# Mutating a minibinder against the putative Nudix hydrolase NudL

The target was the putative Nudix hydrolase NudL from Synergistales.

Target sequence: MTADGPGKSAVLVPFFPGPDGPELLFLRRSATLRHHAGEICFPGGMREPGDFGPVSTALRETAEETGIGPECVETLGILEPEYAVVSGVAVFPVVGLVSRFKPADLDLSSGETEGACFAGVDRFSDVPVTKTVEVRGTLHEYPEYRLENGWIIWGVTARILRRVLGSLKGGMC

Starting binder: MLRAEPVFEDGKLKLRIYDEDGNFIAELDEEEMENLHTLTGRPLYIIARILFDFGMTADFKVRIGGKIYEIRITSKKAR

Here is the predicted structure of the unmutated complex.
């Protein structure tokens, strides 16, 4: 981060139709990246000049990382931001419905993403493991979710996922 | 508990709300749903649209006009 303070980022929380209900797409960041290497995340990234809000950031990054064009995404809205534990970067979750896009058409050739996984919303634990980490004297709590392929979702991505799951499972968080 | 049904009408989502006995109480348009939030701060429109698209049921507490309502939203095979 710059000396000017934490930046802003946005992610797409992309709902796809699945045989047993809605599915979400997760990406594994390349092991060669400077930050968050190998982490499991939603599509997305940092705001850049030319973006005019979290939606445009999320859609631009999603297209770059996955080949899912903005014409395939119906944006439903933006959730309250979550903050990255170490950097303090604000992450704005943009909820979208993806249609007219086949999973086989994912294009991960940008080199920033090593893999992708679709996970059914109904497969996540209602009571995930909770982790605590201390940053600058402040304790931060986040859930940890394990996907069926062995991927582990943690940190800010897990906080966003928890908020999203609470919306769909009638949770009162 | 109130009961509600998301309905797609004239290219727009509506939420029809009924009391426990099945009597119609109100219908919310998209703008109204965008301006109402669950007690956990999630916009009602986002929830209603997902439940509609995927044919799901869920219960929420929503603040409307200073009162808190418990609402069950049910959508059957909307997709």
């Amino acid at each position: 981060m710059t000396a000017d303070g934490p930046g802003k980022s946005a992610v797409l929380v992309p709902f796809f139709p699945g045989p047993d209900g809605p599915e979400l797409l997760f990406l594994r960041r390349s092991a060669t990246l400077r930050h968050h290497a190998g982490e499991i995340c939603f599509p997305g990234g940092m705001r850049e000049p030319g973006d005019f809000g979290p939606v445009s950031t999320a859609l631009r990054e999603t297209a770059e990382e996955t080949g899912i064009g903005p014409e395939c995404v119906e944006t439903l809205g933006i959730l309250e931001p979550e903050y990255a534990v170490v950097s303090g970067v604000a992450v704005f979750p943009v909820v979208g419905l993806v249609s007219r896009f086949k999973p086989a058409d994912l294009d991960l050739s940008s080199g920033e993403t090593e893999g992708a996984c679709f996970a059914g919303v109904d497969r996540f634990s209602d009571v995930p493991v909770t982790k605590t980490v201390e940053v600058r004297g402040t304790l931060h709590e986040y859930p940890e979710y394990r996907l069926e392929n062995g991927w582990i979702i943690w940190g800010v991505t897990a906080r966003i996922l928890r908020r999203v799951l609470g919306s769909l499972k009638g949770g009162m968080c | 508990m109130l009961r509600a049904e998301p309905v797609f009408e004239d290219g727009k989502l509506k939420l029809r709300i009924y009391d426990e006995d099945g009597n119609f109480i109100a219908e919310l348009d998209e703008e109204e749903m965008e301006n109402l939030h669950t007690l956990t701060g999630r916009p009602l429109y986002i929830i209603a649209r997902i439940l509609f698209d995927f044919g799901m049921t869920a219960d929420f507490k929503v603040r409307i006009g200073g009162k808190i309502y418990e609402i069950r939203i049910t959508s059957k095979k909307a997709r």

All structures and binding effects described here were computed, and would need experiments to confirm them.

## Round 1: Arg49→Leu and Phe60→Asn

Arg49, on the binder's second helix, formed a salt bridge with target Glu74 and lay against Leu76 and Leu97. Binder Phe60 grazed target Ser167. Following both mutations, the complex showed greatly impaired predicted binding. No reliable pose emerged. Losing the salt bridge was a plausible cause, though neither mutation was tested alone.

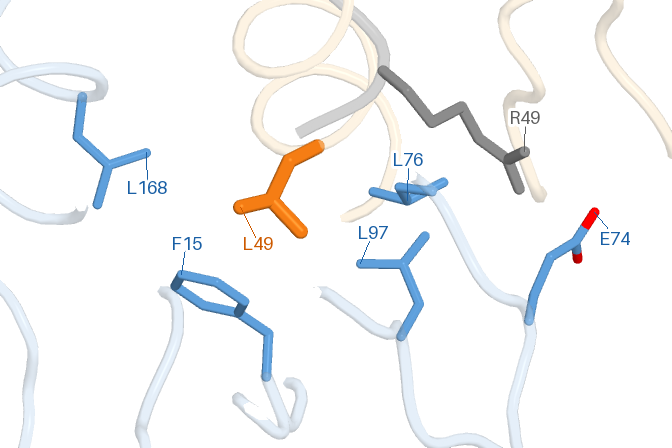
Arg49→Leu, with the old side chain gray, the new one orange, and target residues including Glu74, Leu76 and Leu97 blue. Only one of the repeated predictions is pictured each time, with dashes for its possible hydrogen bonds; the text follows the consensus of the predictions, so the two can differ.

## Round 2: Thr40→Ile and Arg49→Asn

Binder Thr40 rested on target Met172 from a loop, while Arg49 paired with target Glu74. The predicted effect on affinity was severely detrimental. The binder could not be placed with confidence. Short, neutral asparagine probably could not replace arginine, although Ile40 may have contributed.

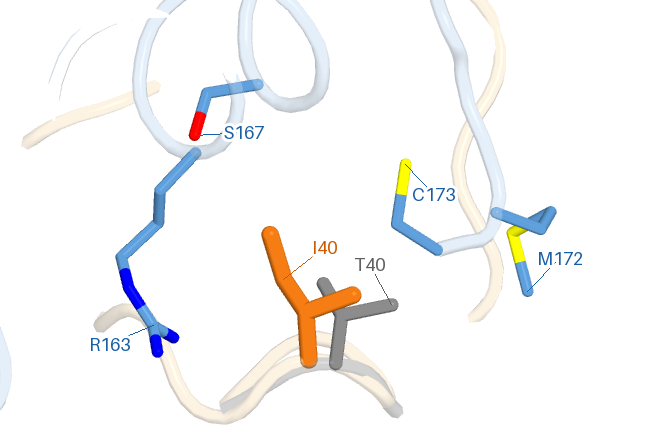
Thr40→Ile, overlaid on the earlier pose, near target Arg163, Ser167 and Met172.

## Round 3: Asp59→Thr

Asp59, on a binder strand, brushed target Gly170. With threonine there, the target was expected to be held about equally tightly, so the starting design remained the current lead. Thr59 made a backbone-to-backbone hydrogen bond with target Gly171, perhaps offset by binder Leu39 and Lys61 leaving target Met172.

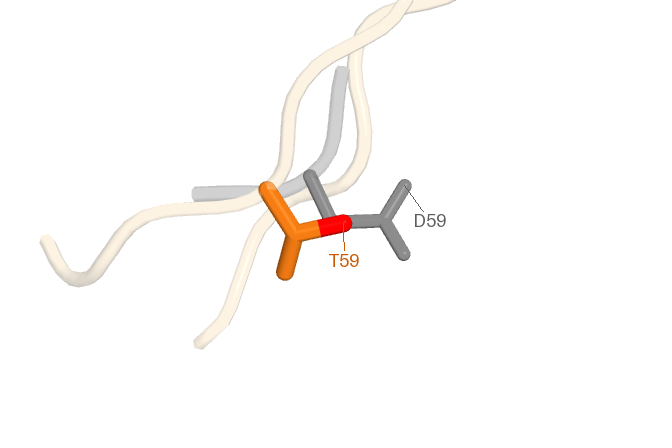
Asp59→Thr, with no target residue close enough to draw.

## Round 4: Thr40→Asp and Asp53→Thr

Binder Thr40 contacted target Met172, and Asp53, on the second helix, scarcely reached target Leu97. Following these mutations, modelled binding improved, and the variant became the current lead.

Thr53 settled against target Leu97 and Asp40 lightly touched target Arg163, while binder positions 39, 40 and 61 lost their packing against Met172. Threonine's methyl group plausibly suited leucine better than a carboxylate did, but the credit could not be divided.

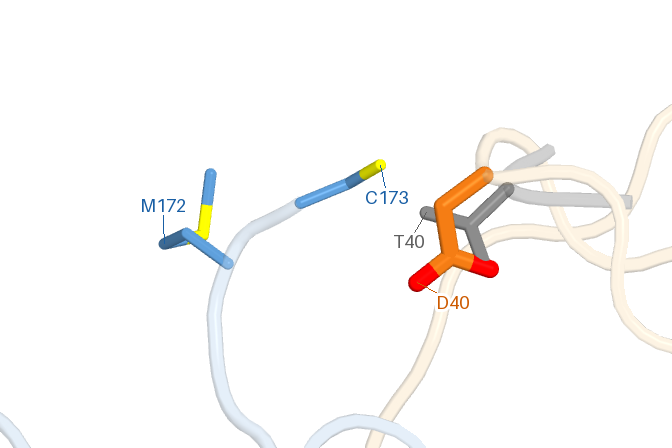
Thr40→Asp beside target Met172 and Cys173.

## Round 5: Arg49→Phe and Phe54→Trp

Binder Arg49 bridged to target Glu74, and Phe54, on the same helix, nestled among target Phe15, Phe16, Pro17, Pro22 and Leu97. The computed effect on affinity was strongly detrimental. No dependable pose was found. Phenylalanine cannot form a salt bridge, and tryptophan may have overfilled the pocket.

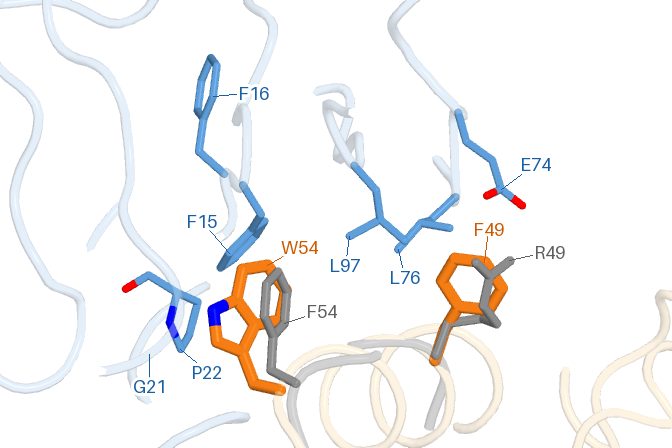
Arg49→Phe and Phe54→Trp, overlaid on the earlier pose, near target Phe15, Pro22, Glu74 and Leu97.

## Round 6: Arg49→His

This mutation changed only the binder arginine that spanned target Glu74, Leu76 and Leu97. With histidine, the target was predicted to be held far more weakly. His49 hydrogen-bonded to Glu74 and kept Leu76 but lost Leu97, suggesting that the site needed arginine's charge and reach.

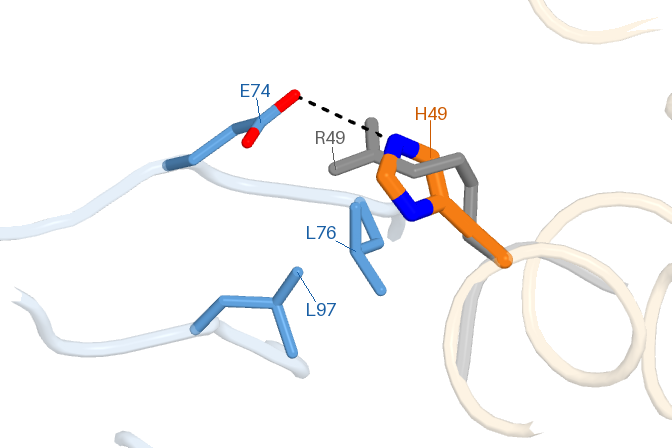
Arg49→His beside target Glu74, Leu76 and Leu97.

## Round 7: Phe54→Ile

Binder Phe54 filled the nonpolar pocket around target Phe15 and Pro22. Following its mutation to isoleucine, predicted binding was badly impaired. The pose was uncertain, but a branched hydrophobic side chain apparently could not stand in for a flat ring.

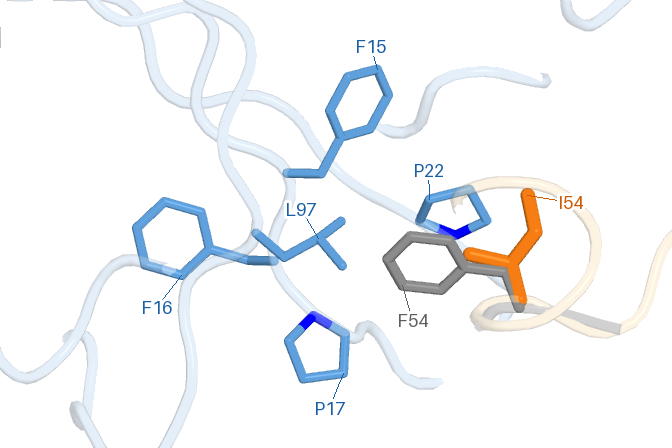
Phe54→Ile, overlaid on the earlier pose, among target Phe15, Phe16, Pro17, Pro22 and Leu97.

## Round 8: Phe54→Val

Valine replaced the same pocket-filling binder ring. The expected effect on affinity was highly detrimental. The binder adopted a different pose, with Val54 against target Phe15 and Leu79. Valine was probably too small to anchor the original arrangement.

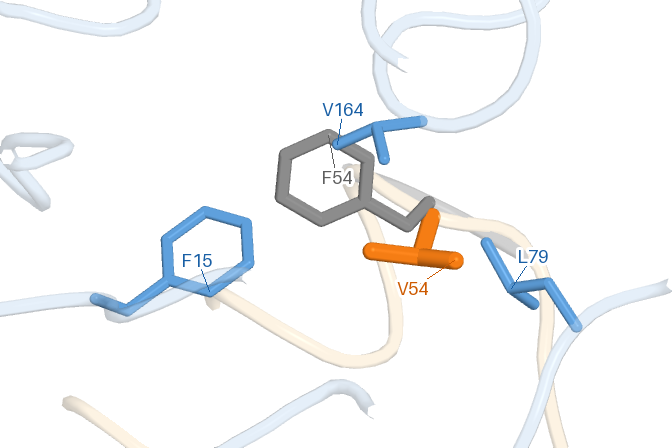
Phe54→Val, with the old binder overlaid on the new pose, near target Phe15, Leu79 and Val164.

## Round 9: Arg42→Gln

Arg42, in a binder loop, lay against target Arg163 and Ser167 and hydrogen-bonded to the Arg163 backbone. With glutamine, the target was predicted to be held more tightly, and this became the current lead. Gln42 contacted target Leu79 and hydrogen-bonded to Ser167. Removing a positive charge beside Arg163 may have relieved repulsion.

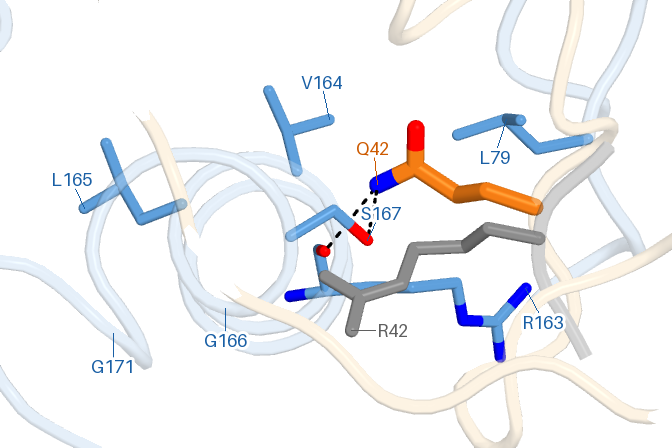
Arg42→Gln near target Leu79, Arg163 and Ser167.

## Round 10: Phe54→Arg

Binder Phe54 still sat among the target's phenylalanines, prolines and Leu97. Following the mutation to arginine, the complex showed much poorer computed binding. No trustworthy pose resulted, plausibly because burying a charge in a nonpolar pocket is costly.

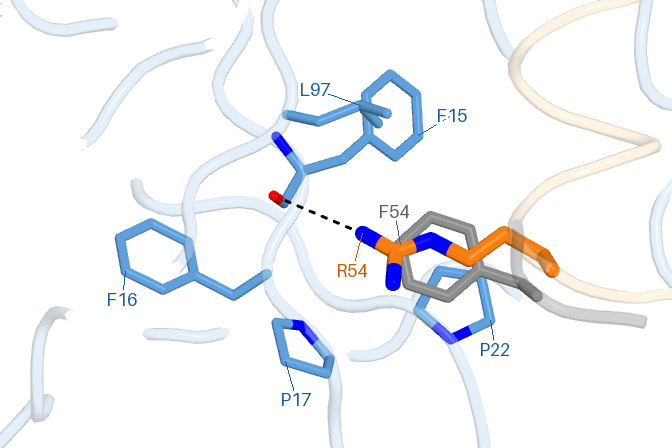
Phe54→Arg with target Phe15, Phe16, Pro17, Pro22 and Leu97.

## Round 11: Asp59→Thr

In the current lead, Asp59 skimmed target Gly170 and Gly171. The predicted effect of threonine on affinity was beneficial, and it was kept.

Thr59 touched the target only lightly, but binder Phe60 now leaned on target Ser167, while Gln42 lost its hydrogen bond to that serine. The benefit may have been indirect. The same mutation had been neutral in round 3, so its value seemed to depend on the surrounding sequence.

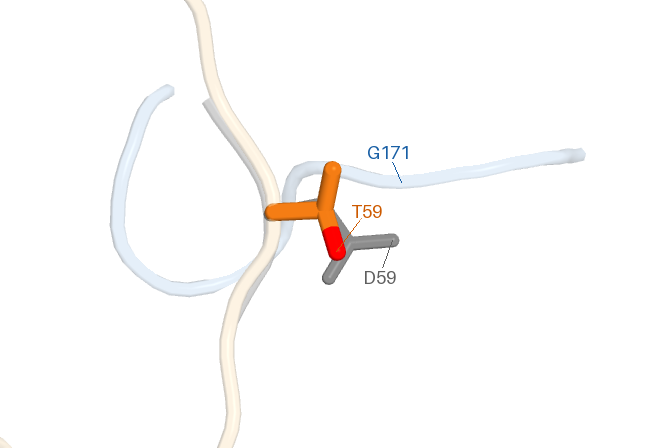
Asp59→Thr near target Gly171.

## Round 12: Ile46→Tyr and Leu51→Glu

On the binder's second helix, Ile46 covered target Leu76, Gly77 and Val95, and Leu51 just reached target Leu168. With both mutations, the target was expected to be held more weakly.

Tyr46 extended to target Phe15, Leu168 and the Val164 backbone, while Glu51 made no lasting contact. Other contacts formed, but binder Gln42, Arg49 and Phe54 lost target Leu79, Leu97 and Phe15, respectively. Tyrosine's bulk may have displaced them, or glutamate may have suited its nonpolar surroundings poorly.

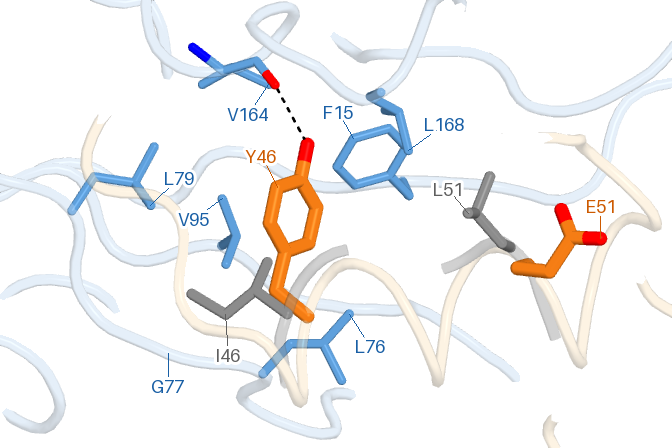
Ile46→Tyr and Leu51→Glu near target Phe15, Leu76, Val95 and Leu168.

## Round 13: Thr38→Asn and Gln42→Val

Binder Thr38 grazed target Ser167, while Gln42 touched target Leu79 and hydrogen-bonded to the Arg163 backbone. Following these loop mutations, predicted binding improved, and both entered the current lead.

Asn38 hydrogen-bonded to Ser167, Val42 fitted against Leu79 and Arg163, and binder Leu51 closed onto target Leu168. The pair may have shared the polar and nonpolar work more effectively, though neither was tested separately.

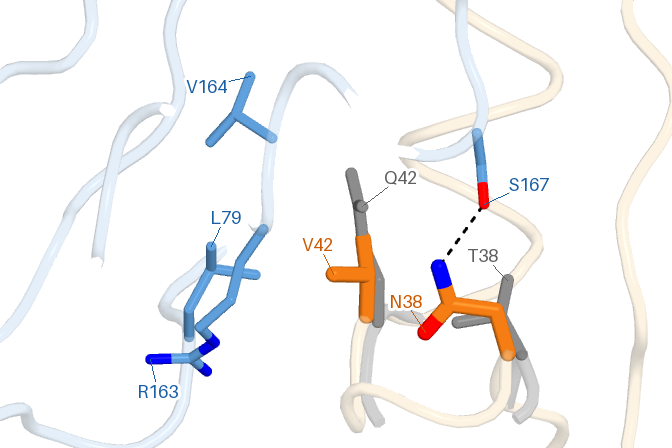
Thr38→Asn and Gln42→Val near target Leu79, Arg163 and Ser167.

## Round 14: Arg72→Pro

Arg72, on a binder strand, hydrogen-bonded to the backbone of target Gly171. Essentially no effect on affinity was predicted, and proline was not kept. Pro72 made no stable contact, and binder Leu51 and Phe60 lost their packing, suggesting that these contacts were dispensable.

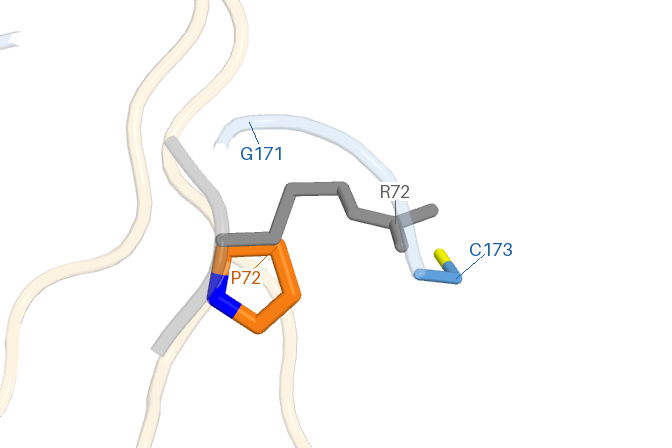
Arg72→Pro near target Gly171 and Cys173.

## Round 15: Ile46→Arg and Ile47→Pro

Binder Ile46 sat on target Leu76, Gly77 and Val95, and Ile47 on target Ser167. With both replaced, the modelled hold on the target was far weaker. No convincing pose appeared. Proline may have disrupted the helix, and arginine brought charge to a nonpolar patch; either could have been responsible.

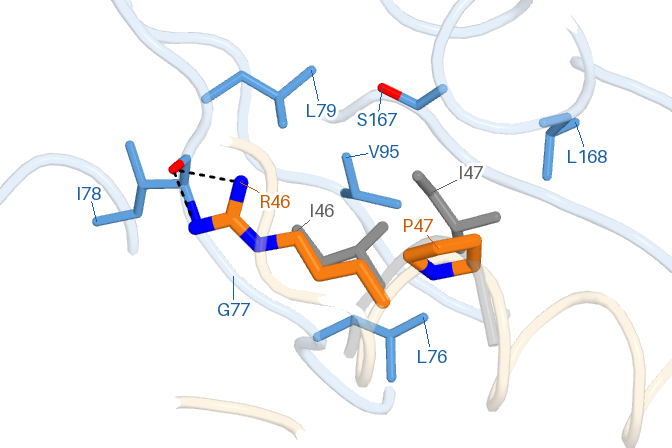
Ile46→Arg and Ile47→Pro near target Leu76, Val95 and Ser167.

## Round 16: Leu51→Ile

Binder Leu51 rested against target Leu168. Following the mutation, computed binding was about unchanged, and leucine stayed. Ile51 only brushed Leu168, again suggesting that close packing here mattered little.

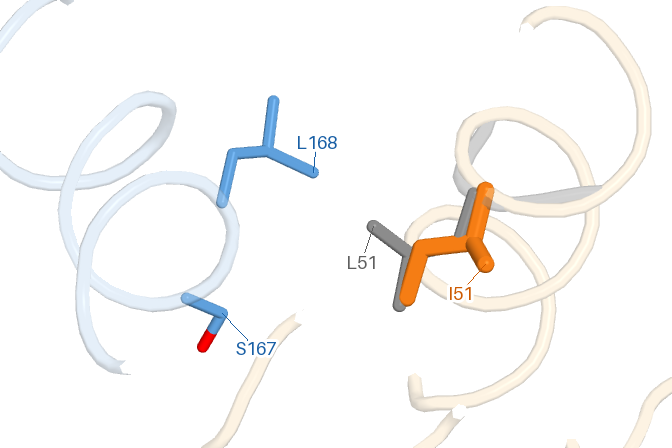
Leu51→Ile beside target Ser167 and Leu168.

## Round 17: Ile46→Thr

Binder Ile46 lay across target strand residues Leu76, Gly77 and Val95. With threonine, the target was expected to be held about as tightly, so the current lead stood.

Thr46 still touched Leu76 and Val95 and hydrogen-bonded to the Leu76 backbone. Binder Val42 and Thr59 gained contacts while Asn38, Leu51 and Phe60 lost theirs, so the changes may have cancelled out.

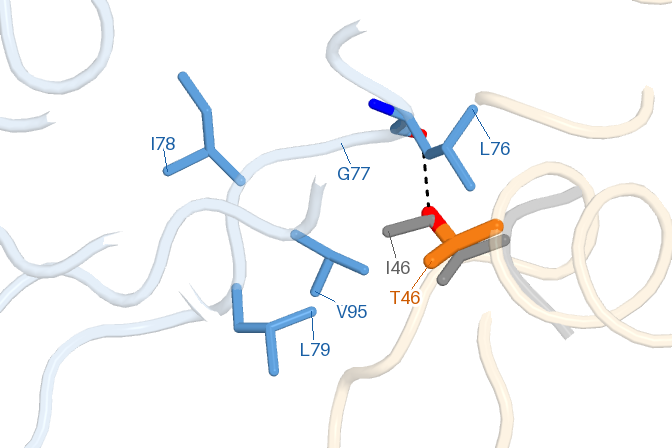
Ile46→Thr near target Leu76, Gly77 and Val95.

## Round 18: Asp40→Glu

Binder Asp40 made glancing contact with target Arg163. No appreciable effect on affinity was predicted, and aspartate stayed. The longer Glu40 lay against Arg163 without forming a salt bridge, which may explain why it added little.

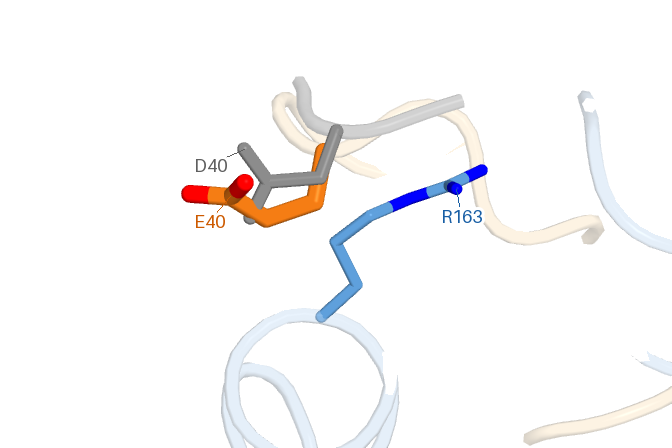
Asp40→Glu beside target Arg163.

## The final design and what NudL wants from a binder

The best design came from round 13 and carried Thr38→Asn, Thr40→Asp, Arg42→Val, Asp53→Thr and Asp59→Thr. Its predicted binding was far better than the starting binder's, and its interface was modelled with confidence.

Final binder: MLRAEPVFEDGKLKLRIYDEDGNFIAELDEEEMENLHNLDGVPLYIIARILFTFGMTATFKVRIGGKIYEIRITSKKAR

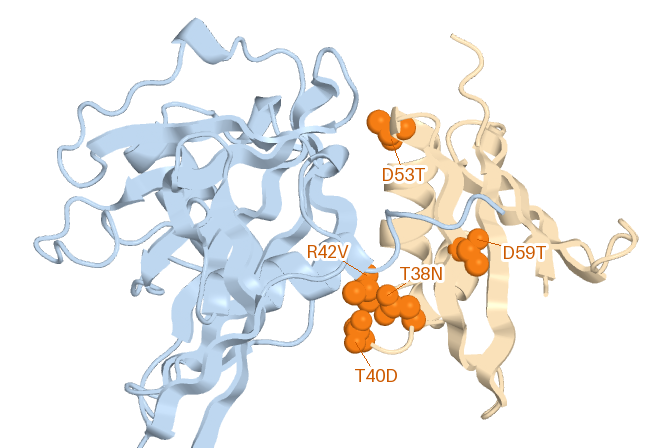
The final complex, with the target pale blue, the binder pale orange, and side chains that differ from the start as orange spheres.

The predictions favored an interface carried by the binder's second helix, with arginine at 49 pairing with target Glu74 and phenylalanine at 54 filling the pocket of target Phe15, Phe16, Pro17, Pro22 and Leu97. Binder Ile50, never varied, lay between them against target Phe15, Leu76 and Leu168. Position 46 accepted compact, branched isoleucine or threonine.

Around that core, the predictions favored an uncharged binder residue at 42, near target Leu79 and Arg163, and threonine at 59 in the later background. Asn38 with Val42, and Asp40 with Thr53, were supported only as pairs.

Above all, the predictions argued against replacing binder Arg49 or Phe54, since every variant that did so fared far worse. On the less certain evidence of paired mutations, they also disfavored bulk or charge at 46, proline at 47 and an acid at 51.